# Reshaping a nanobody against a phage DUF2958 protein

The target was a DUF2958 domain-containing protein from an uncultured Caudovirales phage, possibly just one domain of the full protein. Its binding site consisted mostly of loops and was rich in aromatic side chains.

Target sequence: METQKAKRKHQLLTQEIKAKLQPLYNSEKHPEMEAIAQVKFFSPYSQWTWYAIEFDGVDTFWGLVDGFEMEYGYFSYSELEAVSVFGGVPAVERDCYWSPRPVKEIEAEILSRAVRV

Starting nanobody: QVQLVESGGGSVQAGGSLRLSCAASGRDFSTLVMAWFRQAPGKERENVAVIFPRGGSTYYAESVKGRFTISRDNAKNTVYLQMNSLKPEDTAVYYCAAEDLGGNPFESTEENIYWGQGTQVTVSS

The predicted pose of the binder on its target:
Amino acid sequence: METQKAKRKHQLLTQEIKAKLQPLYNSEKHPEMEAIAQVKFFSPYSQWTWYAIEFDGVDTFWGLVDGFEMEYGYFSYSELEAVSVFGGVPAVERDCYWSPRPVKEIEAEILSRAVRV
Amino acid sequence: QVQLVESGGGSVQAGGSLRLSCAASGRDFSTLVMAWFRQAPGKERENVAVIFPRGGSTYYAESVKGRFTISRDNAKNTVYLQMNSLKPEDTAVYYCAAEDLGGNPFESTEENIYWGQGTQVTVSS
């Protein structure tokens, strides 16, 4: 097999990050806990950004998605892994210079940039 | 339509350096994902390096990592490939490529890829 799939510079998900992500539905079960986004993924050629709060251990994240609109929702690890350009160069990255933050702070920052509401 | 024009190819002895340039026109350069590919005689075209329009993100093939550097100058609508420590196996036609995804990260297809005419690089021992 000679297909030259590009290797990522940095894995989207490390064991350290997996250990910090809460299980799915944790925010519903524990509304008194402040929701912390543990990892930021981004598209280096669009404005799309994904902030993961919860993970099922396999494929499904829950978190804040800043795409065409800002929404809370579920998104797929394997789908992010598959995004590519030029037929195989991975095109969703983990922001390695970003630190975990309360999702309310992230939401407020996104809303302040969209002041034209 | 994106138009791509390469320059800077030529002949050099092993261990030498060359800098390729690719001028792009026809669309907003600041939104294009730019890349260099190469094709050696009898081989398939392969990706050498990619540079994304945001954040300075780059990708390099393992065979060139540490020796080649891709960069872009958005003011000049130009992408560069600095090739150092050249080896005879780097001999190929080098192609500039651009992919325009319109801001949607999920819609990559080969139909959105534009190619330059190619420039020959020859490295002699």

Residues are numbered sequentially along each chain, without an antibody numbering scheme. All structures were models, and effects on binding were predicted from them rather than measured.

In the starting model, the target's Phe86 was surrounded by the nanobody's Val33, Ala35, Phe37, Val50, Ala97, Glu99 and Ile113. CDR2 lay against the target's Pro44 and Tyr45, while CDR3 reached its Trp48, Trp50 and Val83. Each variant was built on the current lead and compared with it.

## A98P

The nanobody's Ala98, at the base of CDR3, only grazed the target's Phe86. Proline here was predicted to destabilize the complex severely, and no reliable pose emerged. Lacking an amide hydrogen, proline may have disrupted the strand that positions the neighboring Ala97 and Glu99.

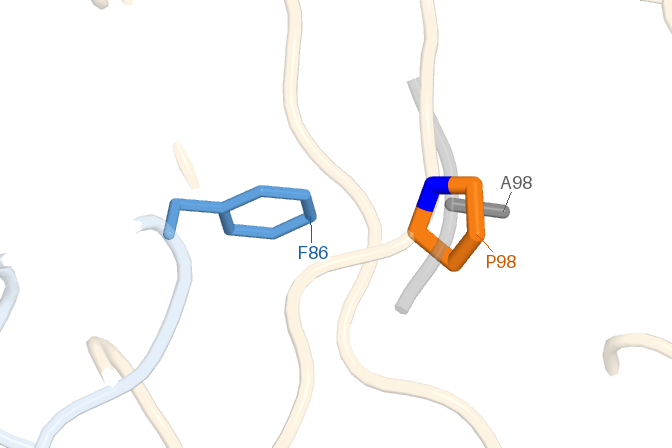
A98P near the target's Phe86, with the variant laid onto the earlier pose (old side chain gray, new orange, target residues blue). The close-ups each come from a single predicted structure, whose polar contacts are dashed; only those that persist from model to model count as bonds in the text.

## P105N

Pro105 in CDR3 rested on the target's Tyr45 and Trp48 and hydrogen-bonded to Tyr45 through its backbone. Asparagine left predicted binding essentially unchanged. It merely brushed Tyr45, while the nanobody's Ser57 gained contact with the target's Pro44. Proline seemed dispensable here, but the starting design remained the lead.

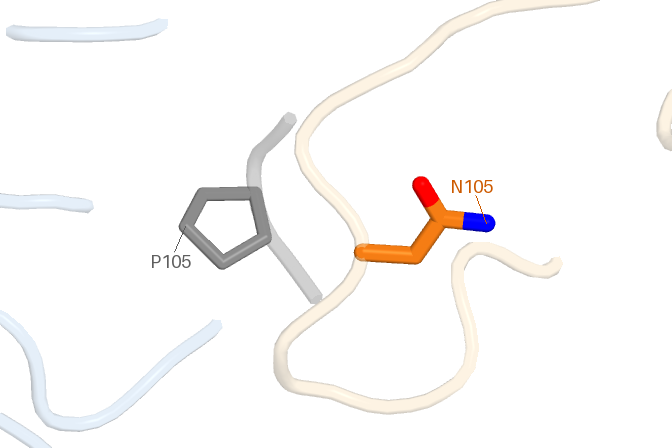
P105N, with the old binder laid onto the new pose and no target residue close enough to draw.

## A35G, P53L and L101I

The nanobody's Ala35 touched the target's Phe86, while its Pro53 and Leu101 both lay against the target's Tyr45. Together, these substitutions were predicted to weaken binding sharply. The variant had no dependable pose, and this comparison alone could not identify the cause.

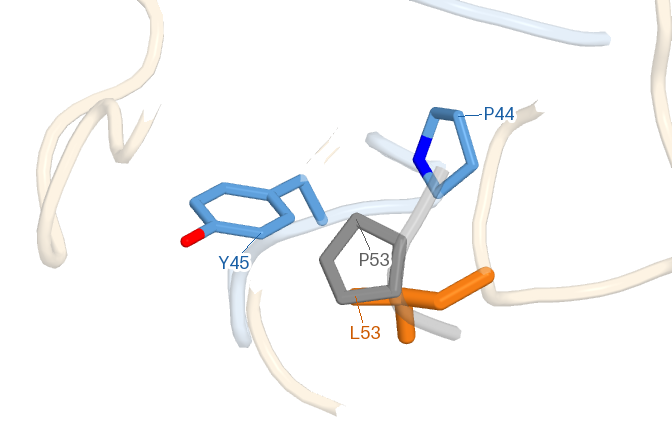
P53L beside the target's Pro44 and Tyr45.

## F52I, Y59N and E99Q

The nanobody's Phe52 contacted the target's Pro44, Tyr45, Val85 and Ala91, and its Tyr59 met the target's Ala6 and Val89. Its Glu99 touched the target's Val85 and Phe86, hydrogen-bonding to the latter's backbone. The combination made little difference to the predicted stability of the complex and was not adopted.

The pose shifted, however. Ile52 retained only the target's Tyr45, Asn59 hydrogen-bonded to that same residue, and Gln99 kept the bond to Phe86. New framework contacts with the target's Thr3 and Gln4 may have offset the lost packing.

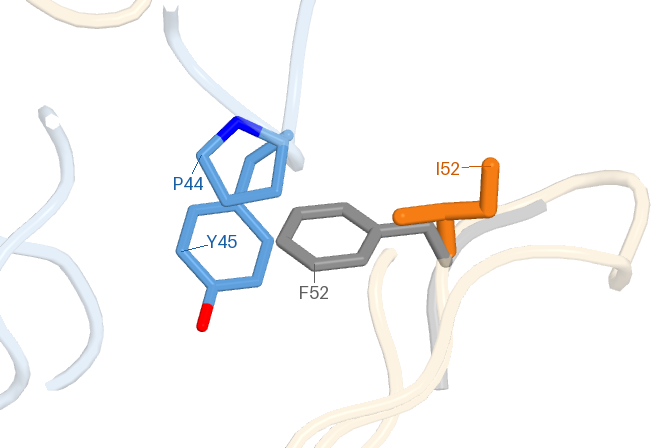
F52I near the target's Pro44 and Tyr45, with the old binder laid onto the new pose.

## P105Q

This variant exchanged the nanobody's Pro105, which lay against the target's Tyr45 and Trp48, for glutamine. Predicted binding was about the same, so the lead did not change. Gln105 kept the backbone bond to Tyr45 and contact with Trp48, and added a hydrogen bond to the target's Ser46. The nanobody's Ser108 lost its bond to the target's Ser84, perhaps cancelling that gain.

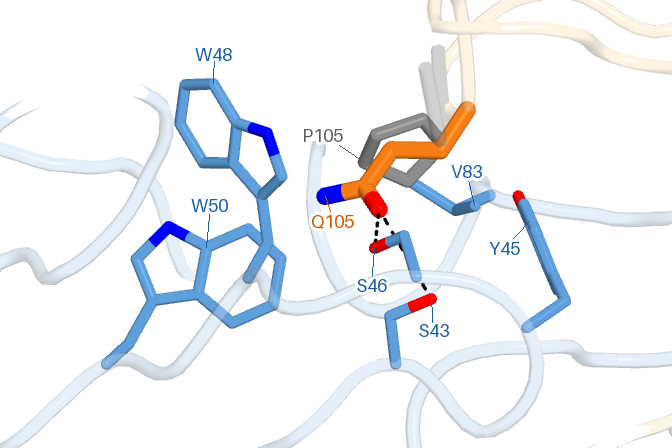
P105Q among the target's Ser43, Tyr45, Ser46, Trp48, Trp50 and Val83.

## P53L

Here only Pro53, the CDR2 residue against the target's Tyr45, was replaced. Leucine was predicted to destabilize the complex greatly and yielded no trustworthy pose. It was therefore sufficient to explain the earlier triple variant's loss. The proline ring probably held CDR2 in a shape that fitted the target.

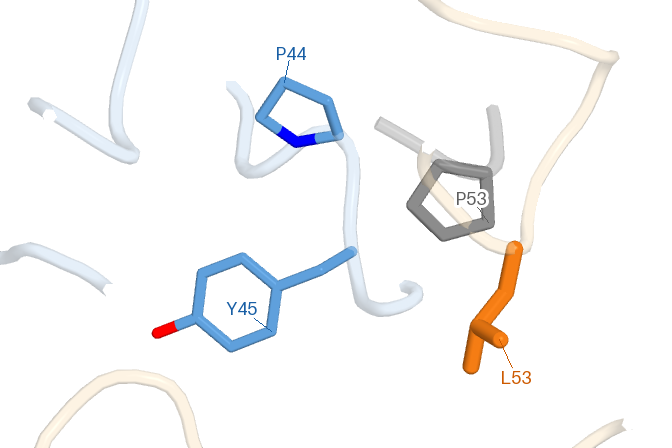
P53L with the target's Pro44 and Tyr45.

## A35G

On its own, A35G removed the nanobody methyl group that touched the target's Phe86. The predicted effect on binding was negligible, although Gly35 hardly reached the ring. The other residues around Phe86 presumably sufficed. Alanine stayed in the lead.

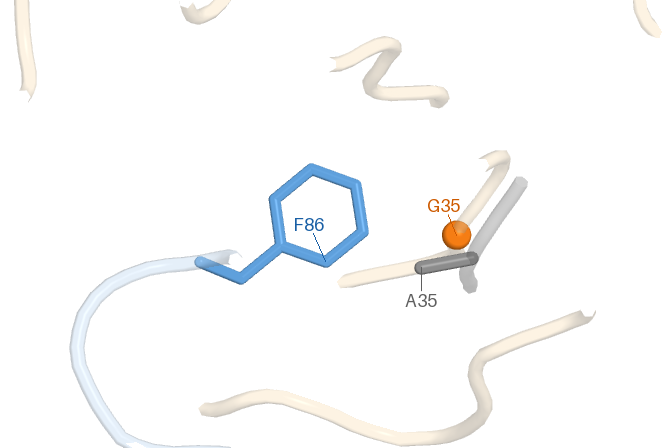
A35G next to the target's Phe86.

## F106Y

Phe106 in CDR3 sat against the target's Trp48, Trp50 and Val83. Tyrosine was predicted to strengthen binding, and this variant became the current lead. Tyr106 kept all those contacts and added a hydrogen bond to Trp50. Gaining a polar partner without giving up aromatic packing likely outweighed the lost bond between the nanobody's Ser57 and the target's Glu93.

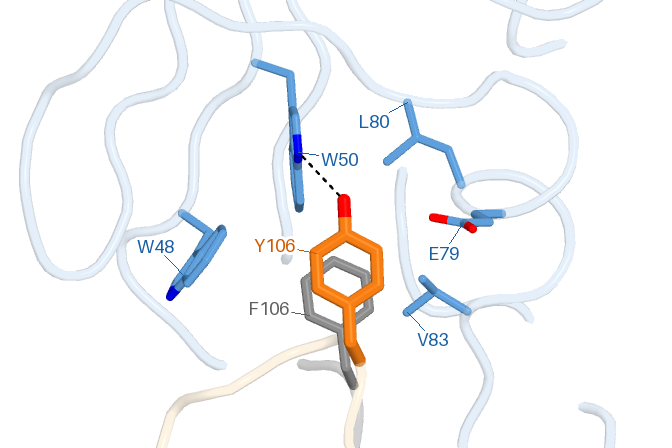
F106Y amid the target's Trp48, Trp50, Glu79, Leu80 and Val83.

## A35K, R54Y and S108T

The nanobody's Ala35 touched the target's Phe86, and its Ser108 hydrogen-bonded to the backbone of the target's Ser84. Arg54 in CDR2 paired backbone to backbone with the target's Pro44 and contacted Ser46. Changing all three was predicted to weaken binding drastically, leaving no credible pose. Burying a long, charged lysine beside Phe86 was a plausible cause, though it was not tested alone.

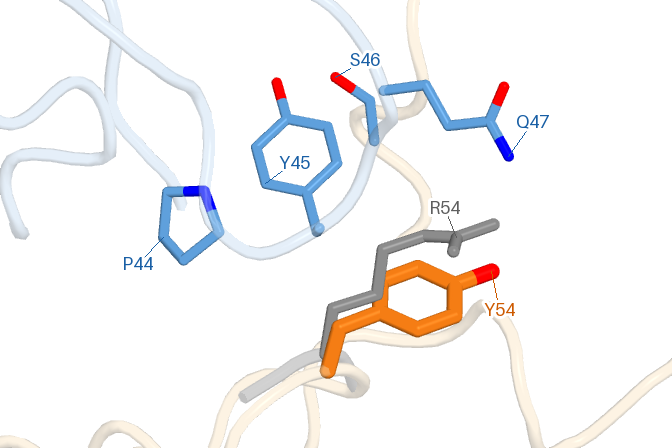
R54Y near the target's Pro44, Tyr45, Ser46 and Gln47, with the variant laid onto the earlier pose.

## V33I, G103E and P105V

The nanobody's Val33 touched the target's Tyr45, Val85 and Phe86, and its Gly103 made a backbone hydrogen bond to the target's Trp48. Pro105 in CDR3 now lay against the target's Tyr45, Trp48 and Trp50, with a backbone bond to Tyr45. These substitutions were predicted to stabilize the complex, and all were carried forward.

Ile33 kept valine's partners. Glu103 retained the Trp48 bond, reached the target's Ser46, Gln47 and Phe68, and hydrogen-bonded to the Gln47 backbone. Val105 nestled against both tryptophans and took over the Val83 contact from the nanobody's Tyr106, while Ser57 regained its bond to the target's Glu93. Fuller coverage of this aromatic patch probably helped, but no single substitution could be credited.

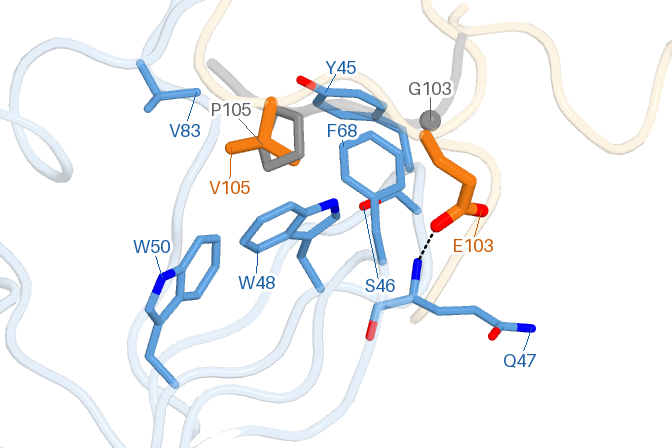
P105V and G103E with the target's Tyr45, Ser46, Gln47, Trp48, Trp50, Phe68 and Val83.

## P53D

The nanobody's Pro53, still against the target's Tyr45, became aspartate. Binding was predicted to weaken substantially. Asp53 scarcely met Tyr45, the neighboring Arg54 lost the target's Tyr45 and Gln47, and Ser57 lost its bond to the target's Glu93. Since both a hydrophobic and a charged replacement had fared badly, proline's shape and rigidity seemed to be what mattered.

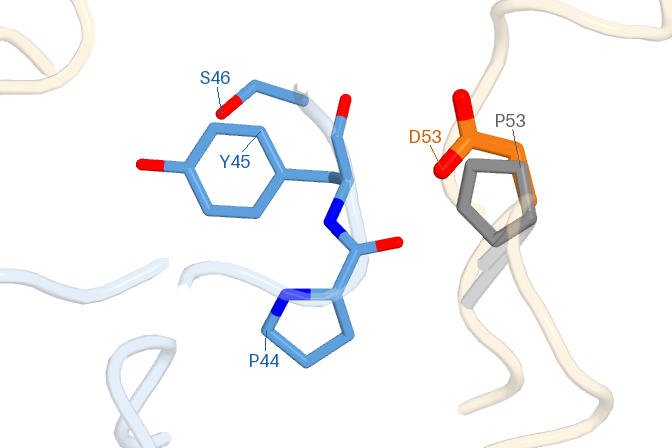
P53D alongside the target's Pro44, Tyr45 and Ser46.

## T58D

Thr58 in CDR2 made only glancing contact with the target's Lys9. Aspartate was predicted to strengthen binding and joined the current lead. Asp58 itself had no persistent target contact, but the nanobody's Ser57 gained a backbone hydrogen bond to the target's Glu93, and its Tyr59 moved from the target's Ala6 to Lys7. The benefit may have been indirect, through local repositioning or longer-range attraction to the target's lysines.

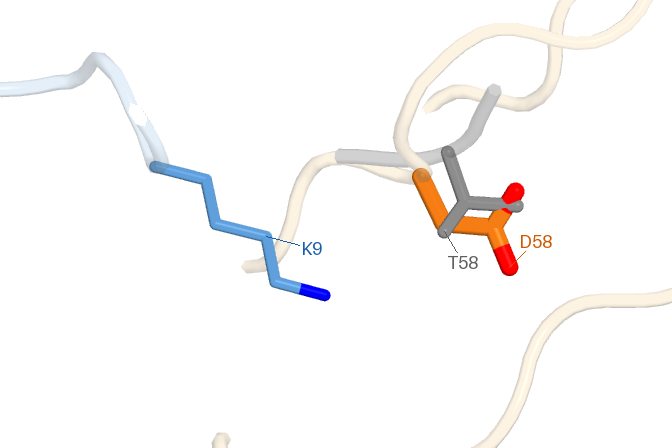
T58D near the target's Lys9.

## M34W, R54Y and S57Q

The nanobody's Met34 skimmed the target's Phe86, and its Arg54 lay along the target's Pro44 to Gln47. Its Ser57 touched the target's Lys9 and hydrogen-bonded to Glu93 through both backbone and side chain. A large destabilization of the complex was predicted for this set.

Trp34 and Tyr54 reproduced the old contacts, but Gln57 lost the side-chain bond, and the nanobody's Glu103 let go of the target's Ser46 and Gln47. These changes did not fully explain so large a loss. Position 34 usually points into a nanobody's core, where tryptophan may have strained the fold.

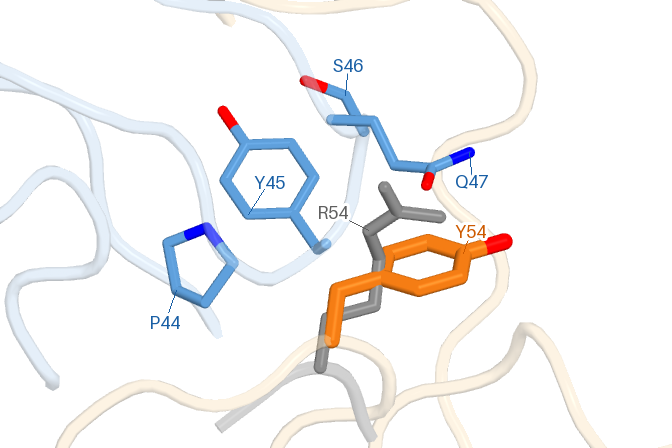
R54Y against the target's Pro44, Tyr45, Ser46 and Gln47.

## A97H

Ala97 was among the nanobody residues enclosing the target's Phe86. Histidine was predicted to weaken binding considerably. It still touched Phe86, but the nanobody's Val50, Tyr59 and Glu103 lost the target's Val89, Lys7 and Gln47, respectively. The bulkier ring probably crowded the pocket and kept the partners from seating fully.

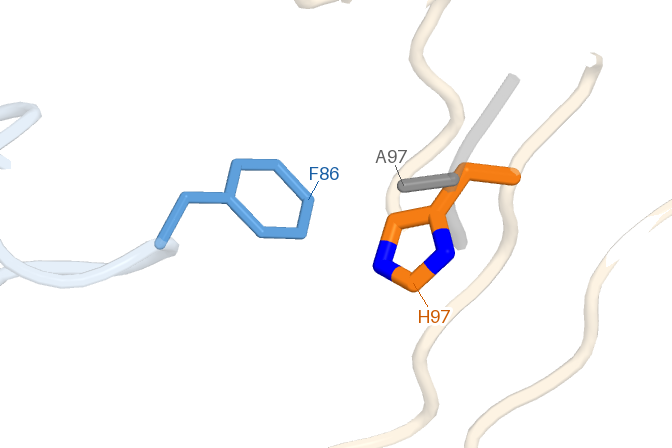
A97H beside the target's Phe86.

## I33R, M34W and R54Y

The nanobody's Ile33 contacted the target's Tyr45, Val85 and Phe86, its Met34 grazed Phe86, and its Arg54 ran along the target's Pro44 to Gln47. This combination was predicted to destabilize the complex markedly.

The pose moved. Arg33 hydrogen-bonded to the Tyr45 backbone but lost Val85, Trp34 remained peripheral, and Tyr54 kept only a faint contact with Gln47. A charge at position 33 may have suited its nonpolar surroundings poorly, although M34W and R54Y, shared with an earlier unfavorable variant, were also suspects.

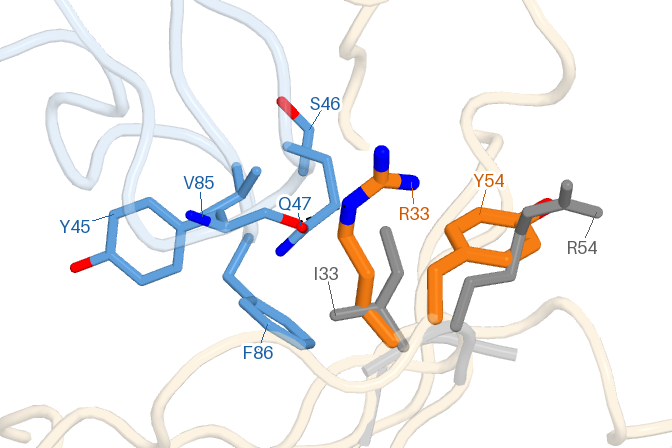
I33R and R54Y near the target's Tyr45, Ser46, Gln47, Val85 and Phe86, with the old binder laid onto the new pose.

## F52M

Phe52 in CDR2 bridged the target's Pro44, Tyr45, Val85 and Ala91. Methionine was predicted to weaken binding by a wide margin. It retained only Pro44, and the nanobody's Ser57 lost its side-chain bond to the target's Glu93. A flexible chain apparently could not fill this space as the ring had. Isoleucine had also shed contacts here, but alongside other substitutions and a shifted pose that may have compensated.

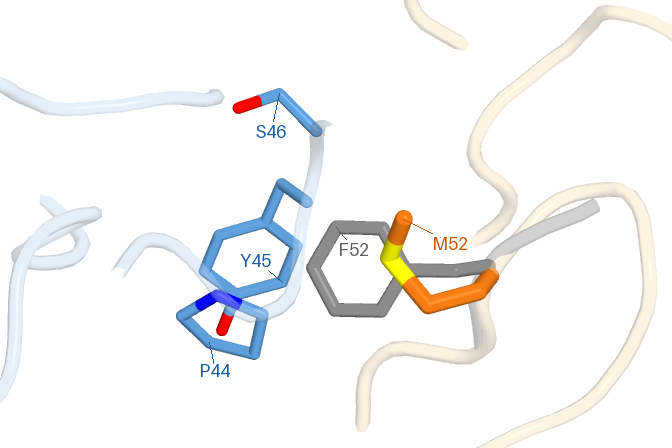
F52M near the target's Pro44, Tyr45 and Ser46, with the old binder laid onto the new pose.

## R54G, V105L and Y106L

The nanobody's Arg54 followed the target's Pro44 to Gln47. Its Val105 and Tyr106 covered the target's Trp48 and Trp50, with Val105 also touching Val83 and Tyr106 hydrogen-bonding to Trp50. The substitutions were predicted to destabilize the complex profoundly, and no convincing pose was found. Removing the arginine side chain and the tyrosine ring probably undermined two regions at once, though their shares could not be separated.

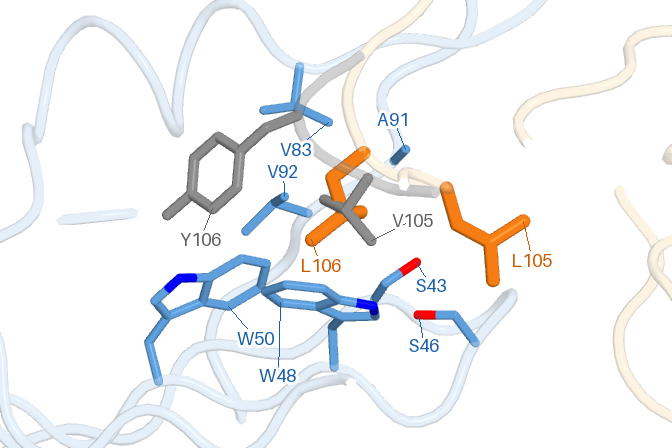
V105L and Y106L among the target's Ser43, Ser46, Trp48, Trp50, Val83, Ala91 and Val92.

## What the target wants from a binder

The best design carried V33I, T58D, G103E, P105V and F106Y. Its interface was modelled with confidence, and it was predicted to bind much more strongly than the starting nanobody.

Final nanobody: QVQLVESGGGSVQAGGSLRLSCAASGRDFSTLIMAWFRQAPGKERENVAVIFPRGGSDYYAESVKGRFTISRDNAKNTVYLQMNSLKPEDTAVYYCAAEDLGENVYESTEENIYWGQGTQVTVSS

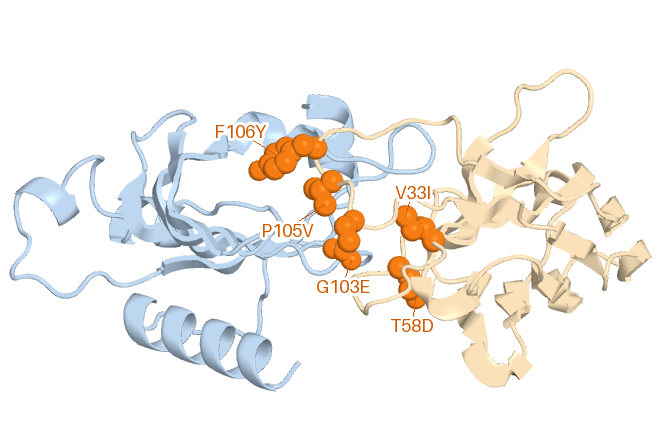
The whole final complex, with the target pale blue, the binder pale orange and side chains that differ from the start as orange spheres.

Around the target's Phe86, the predictions favored a largely nonpolar pocket, with valine or isoleucine at nanobody position 33 and small residues at 35 and 97. Against the target's Pro44 and Tyr45, they favored the nanobody's Phe52 ring and rigid Pro53. Its Arg54 appeared worth keeping, though it was never changed alone.

At the target's Trp48 and Trp50, the predictions favored the nanobody's Tyr106, which offered both a ring and a hydrogen bond. Position 105 was permissive, with valine there and glutamate at 103 favored as part of a set. Aspartate at nanobody position 58 was preferred near the target's lysines, despite making no steady contact.

The predictions argued against bulk at nanobody position 97, proline at 98, methionine at 52 and replacement of Pro53. Tryptophan at 34 and positive charges at 33 or 35 were also unpromising, although they were seen only in combinations.